# Designing a minibinder against UPF0102 protein E7326_03090

The target was UPF0102 protein E7326_03090 from Clostridia.

Target sequence: MSGSDIVRVGLLGEMIALAALRRKGMKLVCRRYRGGSGEIDLVMQDGKTLVFTEVKYRPMGRVGDGLHAVMQDKRRRLRSAAAHYLAAHPGQLADVRFDCVEVTRAGIRHVKNAF

Starting binder: SFREYEKKLGKLSYIYTRLEEIRDELAERAKYSPAYKKIFERVKSLMDRVFDEMEKLLSELEKAEEKER

In silico complex, binder last:
Amino acid sequence: MSGSDIVRVGLLGEMIALAALRRKGMKLVCRRYRGGSGEIDLVMQDGKTLVFTEVKYRPMGRVGDGLHAVMQDKRRRLRSAAAHYLAAHPGQLADVRFDCVEVTRAGIRHVKNAF
Amino acid sequence: SFREYEKKLGKLSYIYTRLEEIRDELAERAKYSPAYKKIFERVKSLMDRVFDEMEKLLSELEKAEEKER
Repeated sequence: MSGSDIVRVGLLGEMIALAALRRKGMKLVCRRYRGGSGEIDLVMQDGKTLVFTEVKYRPMGRVGDGLHAVMQDKRRRLRSAAAHYLAAHPGQLADVRFDCVEVTRAGIRHVKNAF
Repeated sequence: SFREYEKKLGKLSYIYTRLEEIRDELAERAKYSPAYKKIFERVKSLMDRVFDEMEKLLSELEKAEEKER
């Protein structure tokens, strides 16, 4: 499987989330950062805060407690990748935050400090 | 090409987020005004149509990449 197949699976959710965050005044730092034991869908800058963002794409609208059930392992992997990112950029003295953006047909839900 | 599809998807993603903001701005007024409620429902319908178009473009991108193999 090529990397383009993986990109297509997540592309729509990521693009919608990015557009939504940009409209809130956040700036894109990088996309799909891989490091440590995990991945970060979007690394964003929100003023002086560096925001590590997980994008959840749920076009069928199954929003509920399911987010709850996988959060602990995802939290660990996201934080591992974030630590790797910060180690690779040692001069950065920003506050950090971990957000989730859920994308559905009904809209976008941005949860600050979700992890 | 992939870049053409990504550009179109980016523009539609922007439009989708703008429609959502407009929908949210209308939500309170729609509770108390039949005129605003009609506009609110039309914005929701447009959001659904934009989402459908984005899904259609993603499907077309997948088919185009398969033909390039």

Every structure and binding outcome here was predicted by computer, and none was measured in the laboratory.

## Round 1: R23S/E55L

We begin with R23S/E55L, which greatly decreased predicted affinity relative to the parent sequence, our best design so far. Binder R23 had hydrogen-bonded to the backbone of target A106, and E55 had formed a salt bridge with target R105. Serine is much shorter and leucine cannot pair with a charge, so both links were probably lost, though the variant had no reliable pose.

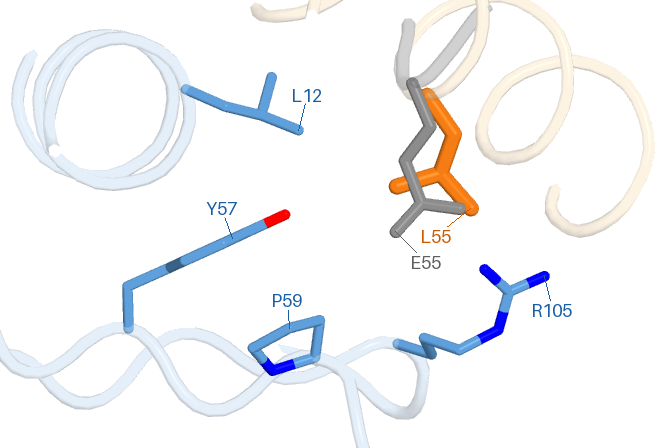
E55L overlaid on the parent pose near target Y57 and R105, with the old side chain gray, the new one orange and target residues blue. Dashes in these pictures mark polar contacts in a single prediction; some don't hold up in repeat predictions, and the text doesn't count them.

## Round 2: E6W/S13L/Y16I/E55N

With E6W/S13L/Y16I/E55N, the binder was predicted to bind far more weakly, and its placement was uncertain. Consider binder Y16, on the first helix: it had rested against target I16, G107 and I108 while hydrogen-bonding to the backbone of T104, R105 and G107. Isoleucine lacks its ring and hydroxyl, although the accompanying changes may share the blame.

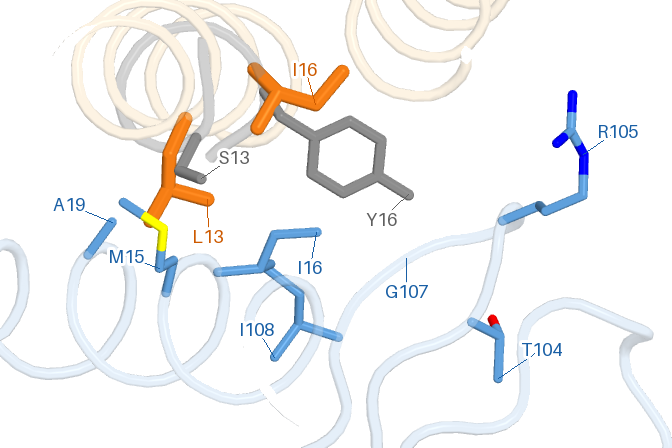
Y16I and S13L overlaid on the parent pose near target M15, I16 and I108.

## Round 3: Y14E/F51Q/D52E/R69K

Y14E/F51Q/D52E/R69K left predicted affinity about the same, but the binder docked differently. Its residue 14 traded target R23 for a salt bridge with R8, and residue 51 left the patch around target Y57 and P59 to hydrogen-bond with R22. So this round said little about what the original site tolerates.

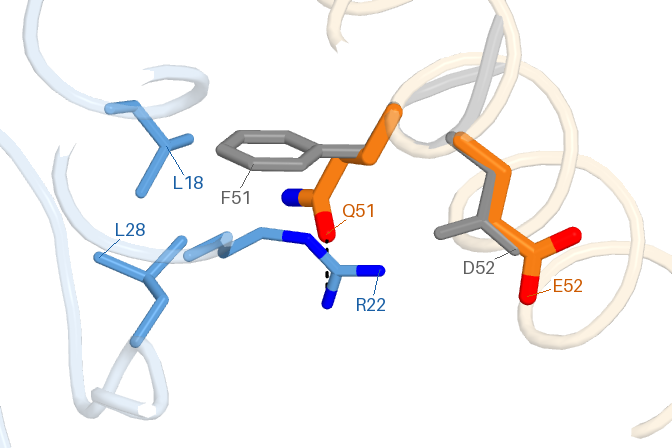
F51Q and D52E near target L18, R22 and L28, with the old binder overlaid on the new pose.

## Round 4: S13V/E20Y/F51D/E62D

Predicted affinity fell sharply with S13V/E20Y/F51D/E62D, and no dependable pose emerged. Binder F51, on the second helix, had lain against target I16, Y57, P59, T104 and R105. A small, charged aspartate seems a poor substitute for that broad ring, but it was not tested alone.

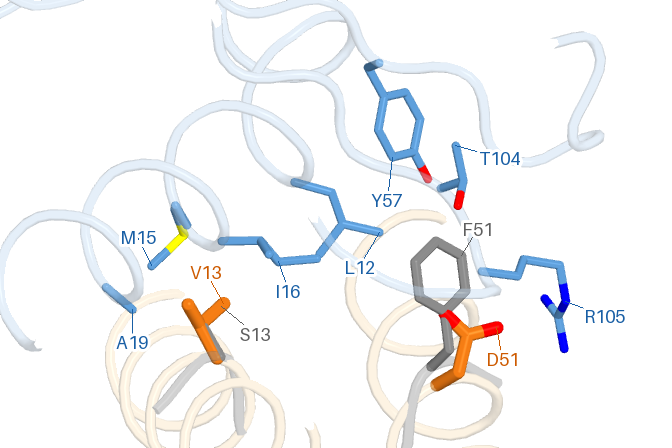
F51D and S13V overlaid on the parent pose near target I16, Y57 and R105.

## Round 5: Y16N/R18K

Y16N/R18K was predicted to bind much more weakly, again without a clear pose. Lysine kept the positive charge that binder R18 had held near target R23. The likelier cause was asparagine, which can hydrogen-bond but lacks tyrosine's reach and packing surface.

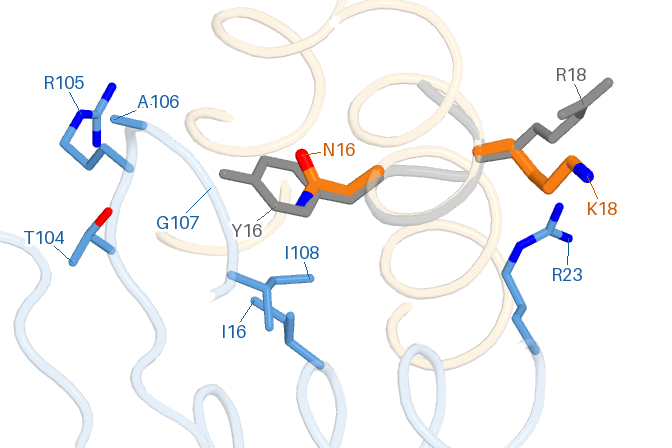
Y16N and R18K overlaid on the parent pose near target I16, R23 and G107.

## Round 6: L9A/E65L

Next came L9A/E65L, and predicted affinity decreased. Binder L9 had leaned on target M15, while E65 had paired with target R8. The changes trimmed a packing side chain and removed a charge, but without a trustworthy pose we cannot say which mattered.

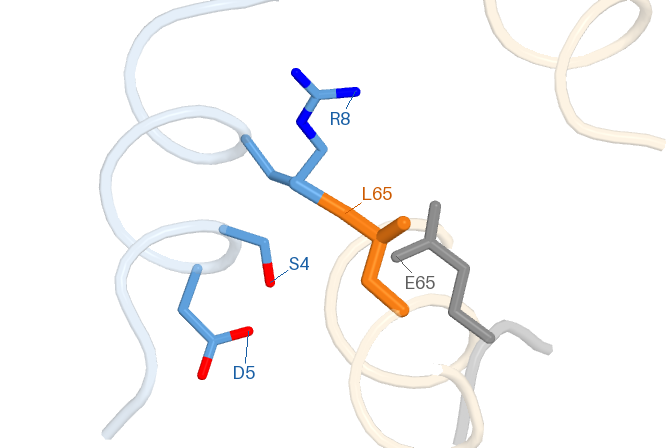
E65L near target S4, D5 and R8.

## Round 7: E6M/E20Y/D52Y/E62H

E6M/E20Y/D52Y/E62H brought a large decrease in predicted affinity and left the pose unresolved. Binder E6 and D52 had formed salt bridges with target R31 and R105, which their replacements could not make. Binder E20 had sat against target G107 and I108, where tyrosine may have been too bulky.

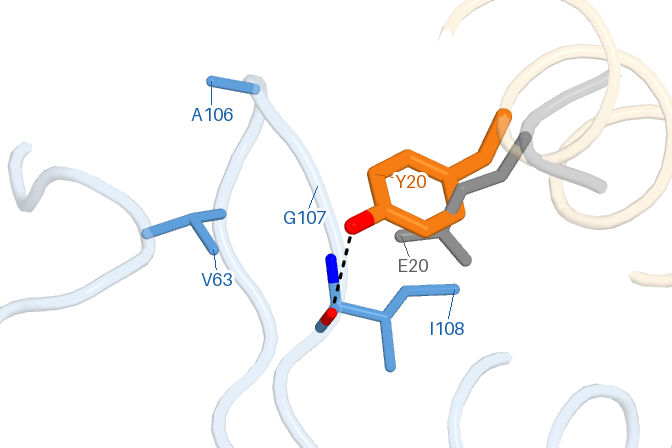
E20Y near target A106, G107 and I108.

## Round 8: D52I/E65D

The D52I/E65D variant was predicted to bind more weakly and could not be placed reliably. Isoleucine offered target R105 no polar partner, and the shorter acid may have struggled to reach target R8.

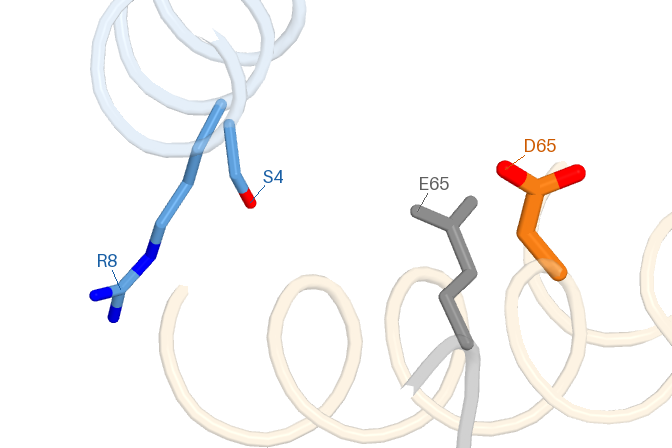
E65D near target S4 and R8.

## Round 9: E20N/L58H

With E20N/L58H, predicted affinity increased, giving us a new parent sequence. Binder N20 kept glutamate's packing and its hydrogen bond to the backbone of target I108. At binder position 58, leucine had simply touched target R8, whereas histidine nestled against V9 and L12 and hydrogen-bonded to the backbone of G10 and L12.

Binder F2 and L61 also met target V9, and E65 bonded to the R8 backbone, while the E6 salt bridge and E62 packing disappeared. A better grip on this target loop plausibly explained the gain, though neither change was isolated.

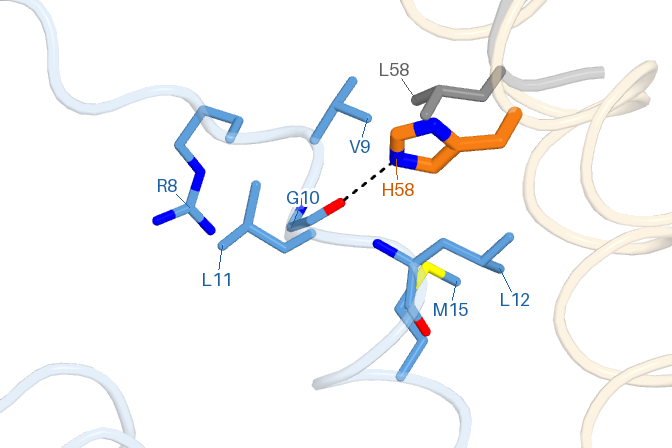
L58H near target V9, G10 and L12.

## Round 10: L9A/Y16E/E21K/E65H

L9A/Y16E/E21K/E65H decreased predicted affinity steeply and gave no convincing pose. The binder again lost its Y16 ring, and E21K put a positive charge where glutamate had paired with target R23. Either could have been costly, as could the other changes.

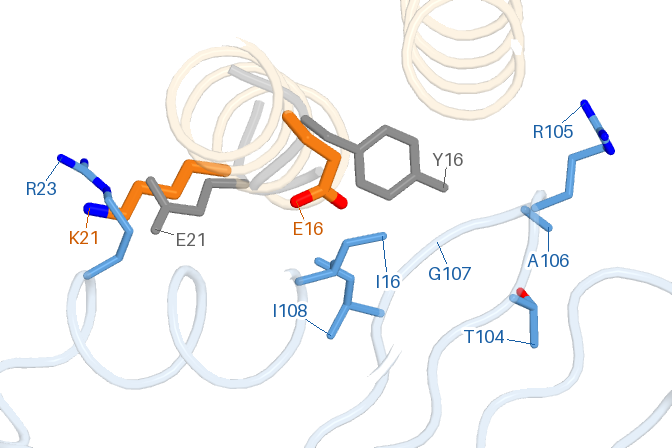
Y16E and E21K overlaid on the parent pose near target I16, R23 and R105.

## Round 11: F51I/E55I

After F51I/E55I, the binder was predicted to bind far more weakly. Its residue 51 still touched target R105 but lost Y57, P59 and T104, and residue 55 gave up its salt bridge with R105. Hydrophobicity alone apparently could not replace a flat ring and a polar partner.

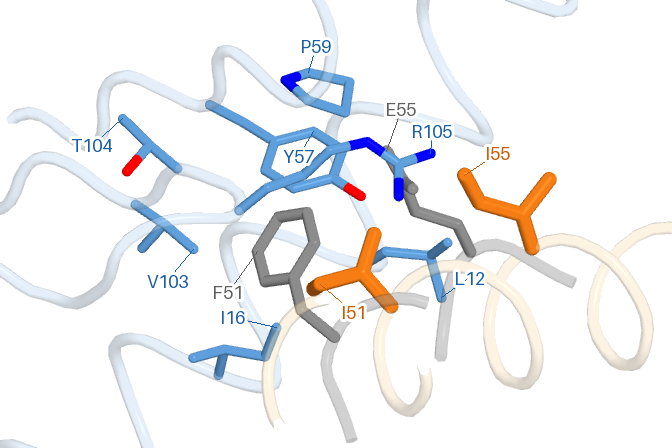
F51I and E55I near target Y57, P59 and R105.

## Round 12: S13I/E55Q

S13I/E55Q was predicted to bind more tightly and became the parent sequence. Binder S13 had only grazed the target helix, but isoleucine packed against its M15 and I16, a natural hydrophobic match. Binder Q55 held target R105 by a hydrogen bond, suggesting that a long polar side chain could serve without a charge. The gain came even though binder Y14 lost its hydrogen bond to target R23 and T17 left target I108.

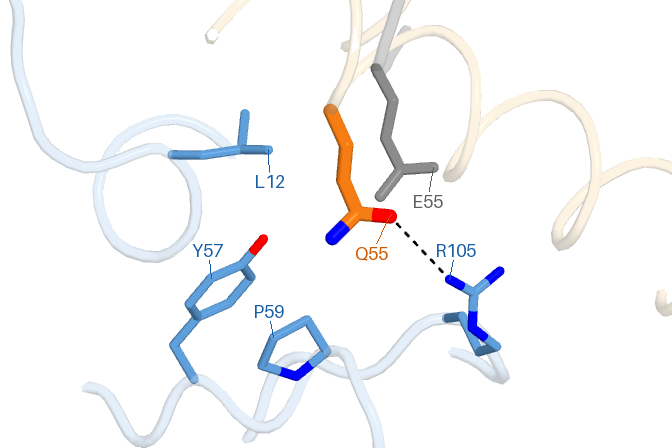
E55Q near target L12, Y57 and R105.

## Round 13: R18K/D48S

Predicted affinity held roughly steady with R18K/D48S, so we kept the parent sequence. Binder K18 still lay against target R23, while S48 lost the salt bridge to target R105. Eased repulsion at R23 may have offset that loss, or both effects were small. This also pointed to Y16N as the problem in round 5.

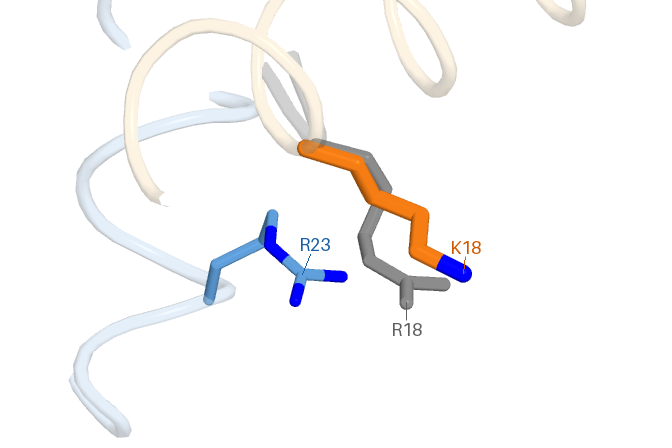
R18K beside target R23.

## Round 14: T17V/R23K/D52T/E68L

T17V/R23K/D52T/E68L increased predicted affinity and was carried forward as the parent sequence. Valine, shaped like threonine but nonpolar, suited target A19 and A20 and also reached target R23. Binder T52 replaced a salt bridge to target R105 with a hydrogen bond, and D48 gained a backbone hydrogen bond to that arginine.

Meanwhile, binder K23 lost the bond to target A106, R18 stopped packing against target R23, and L68 made no lasting contact. No single change could be credited.

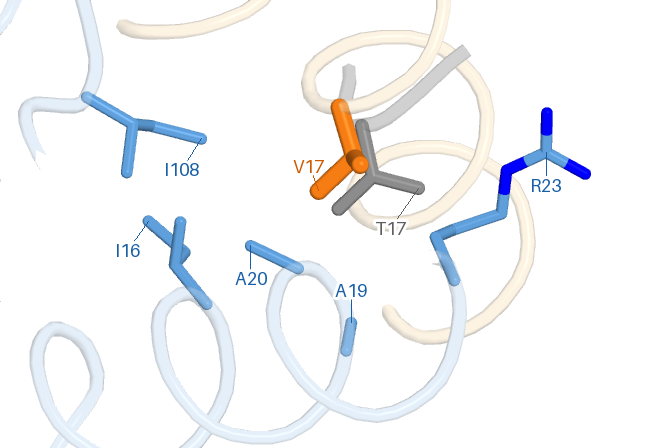
T17V near target A19, A20 and R23.

## Round 15: Y16L/F51Y/H58L/E65D

For Y16L/F51Y/H58L/E65D, predicted affinity dropped a long way. Binder L16 kept only target I16, and Y51 only target R105, so even an aromatic replacement did not preserve the packing. Binder L58 and D65 lost the backbone hydrogen bonds along target residues 8 to 12. Several anchors seem to have loosened together.

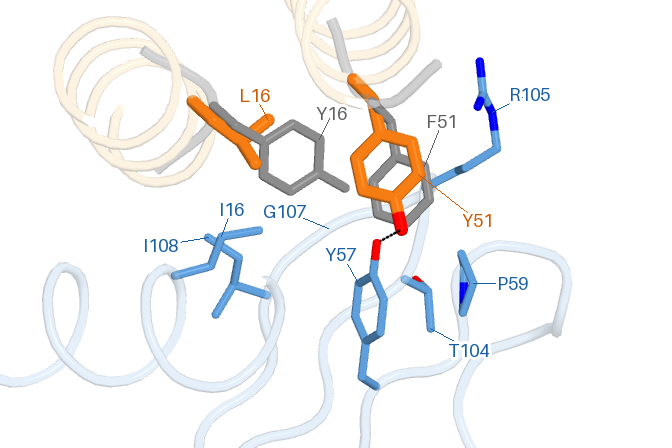
F51Y and Y16L near target I16, Y57 and R105.

## Round 16: Y16W/M54I/E62R/E65A

Y16W/M54I/E62R/E65A made little difference to predicted affinity, and the parent sequence stayed. Tryptophan lost tyrosine's hydrogen bonds but packed against target I16, R105, G107 and I108, suggesting that a large ring mattered here. Binder I54 kept target L12 but lost I16. Binder A65 let go of the target loop and H58 loosened, perhaps offset by R62 bonding to the backbone of target V9.

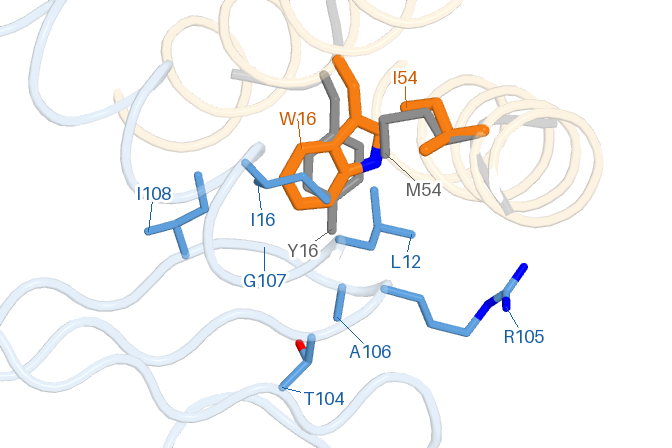
Y16W and M54I near target L12, I16 and I108.

## Round 17: L9E/E65R

With L9E/E65R, predicted affinity was essentially unchanged, and neither change was kept. Binder E9 still packed on target M15, presumably through its carbon chain. Binder R65 made no stable contact, so the hold of E65 on target R8 and V9 looked dispensable in this setting.

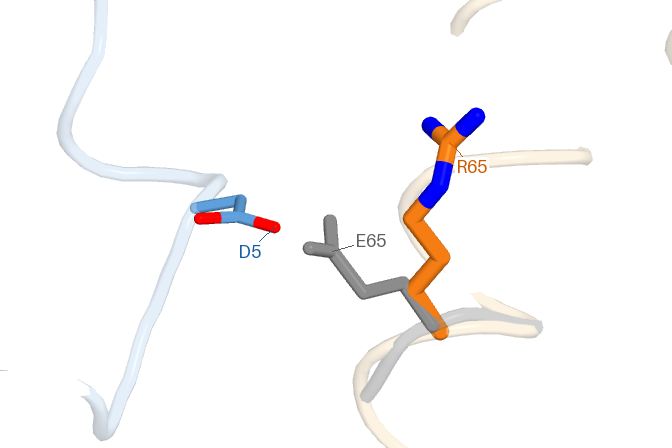
E65R near target D5, with the old binder overlaid on the new pose.

## The resulting design

The best design came from round 14 and carried S13I/T17V/E20N/R23K/D52T/E55Q/L58H/E68L. It was predicted to bind far more tightly than the starting binder, with a confidently modelled interface.

Final binder: SFREYEKKLGKLIYIYVRLNEIKDELAERAKYSPAYKKIFERVKSLMDRVFTEMQKLHSELEKAEEKLR

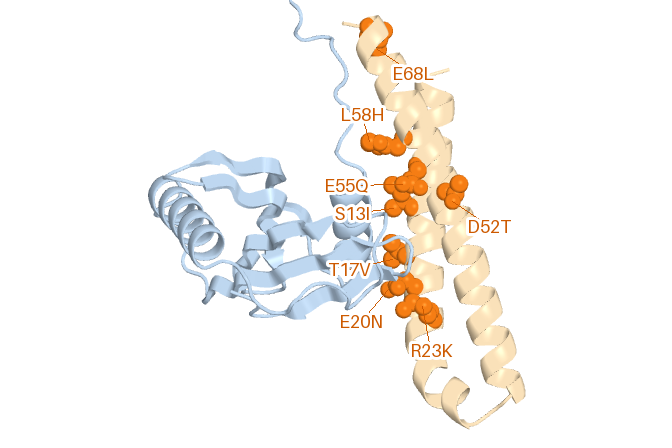
The final complex, with the target pale blue, the binder pale orange and side chains that differ from the start as orange spheres.

## What this target wants

So what do the predictions favor? First, they favor a large aromatic at binder position 16, against target I16 and I108, and phenylalanine at 51, against target Y57 and P59. Second, they favor hydrophobic side chains such as binder I13, V17 and M54 along the target helix from L12 to A20. Third, they favor polar partners: binder H58 and N20 for exposed target backbone, T52 and Q55 for target R105, and E21 for target R23.

They argue against nonaromatic residues at binder position 16, aspartate, isoleucine or tyrosine at 51, tyrosine at 20, and large hydrophobic residues at 52 or 55. Since changes always came in groups, each of these preferences remains an inference.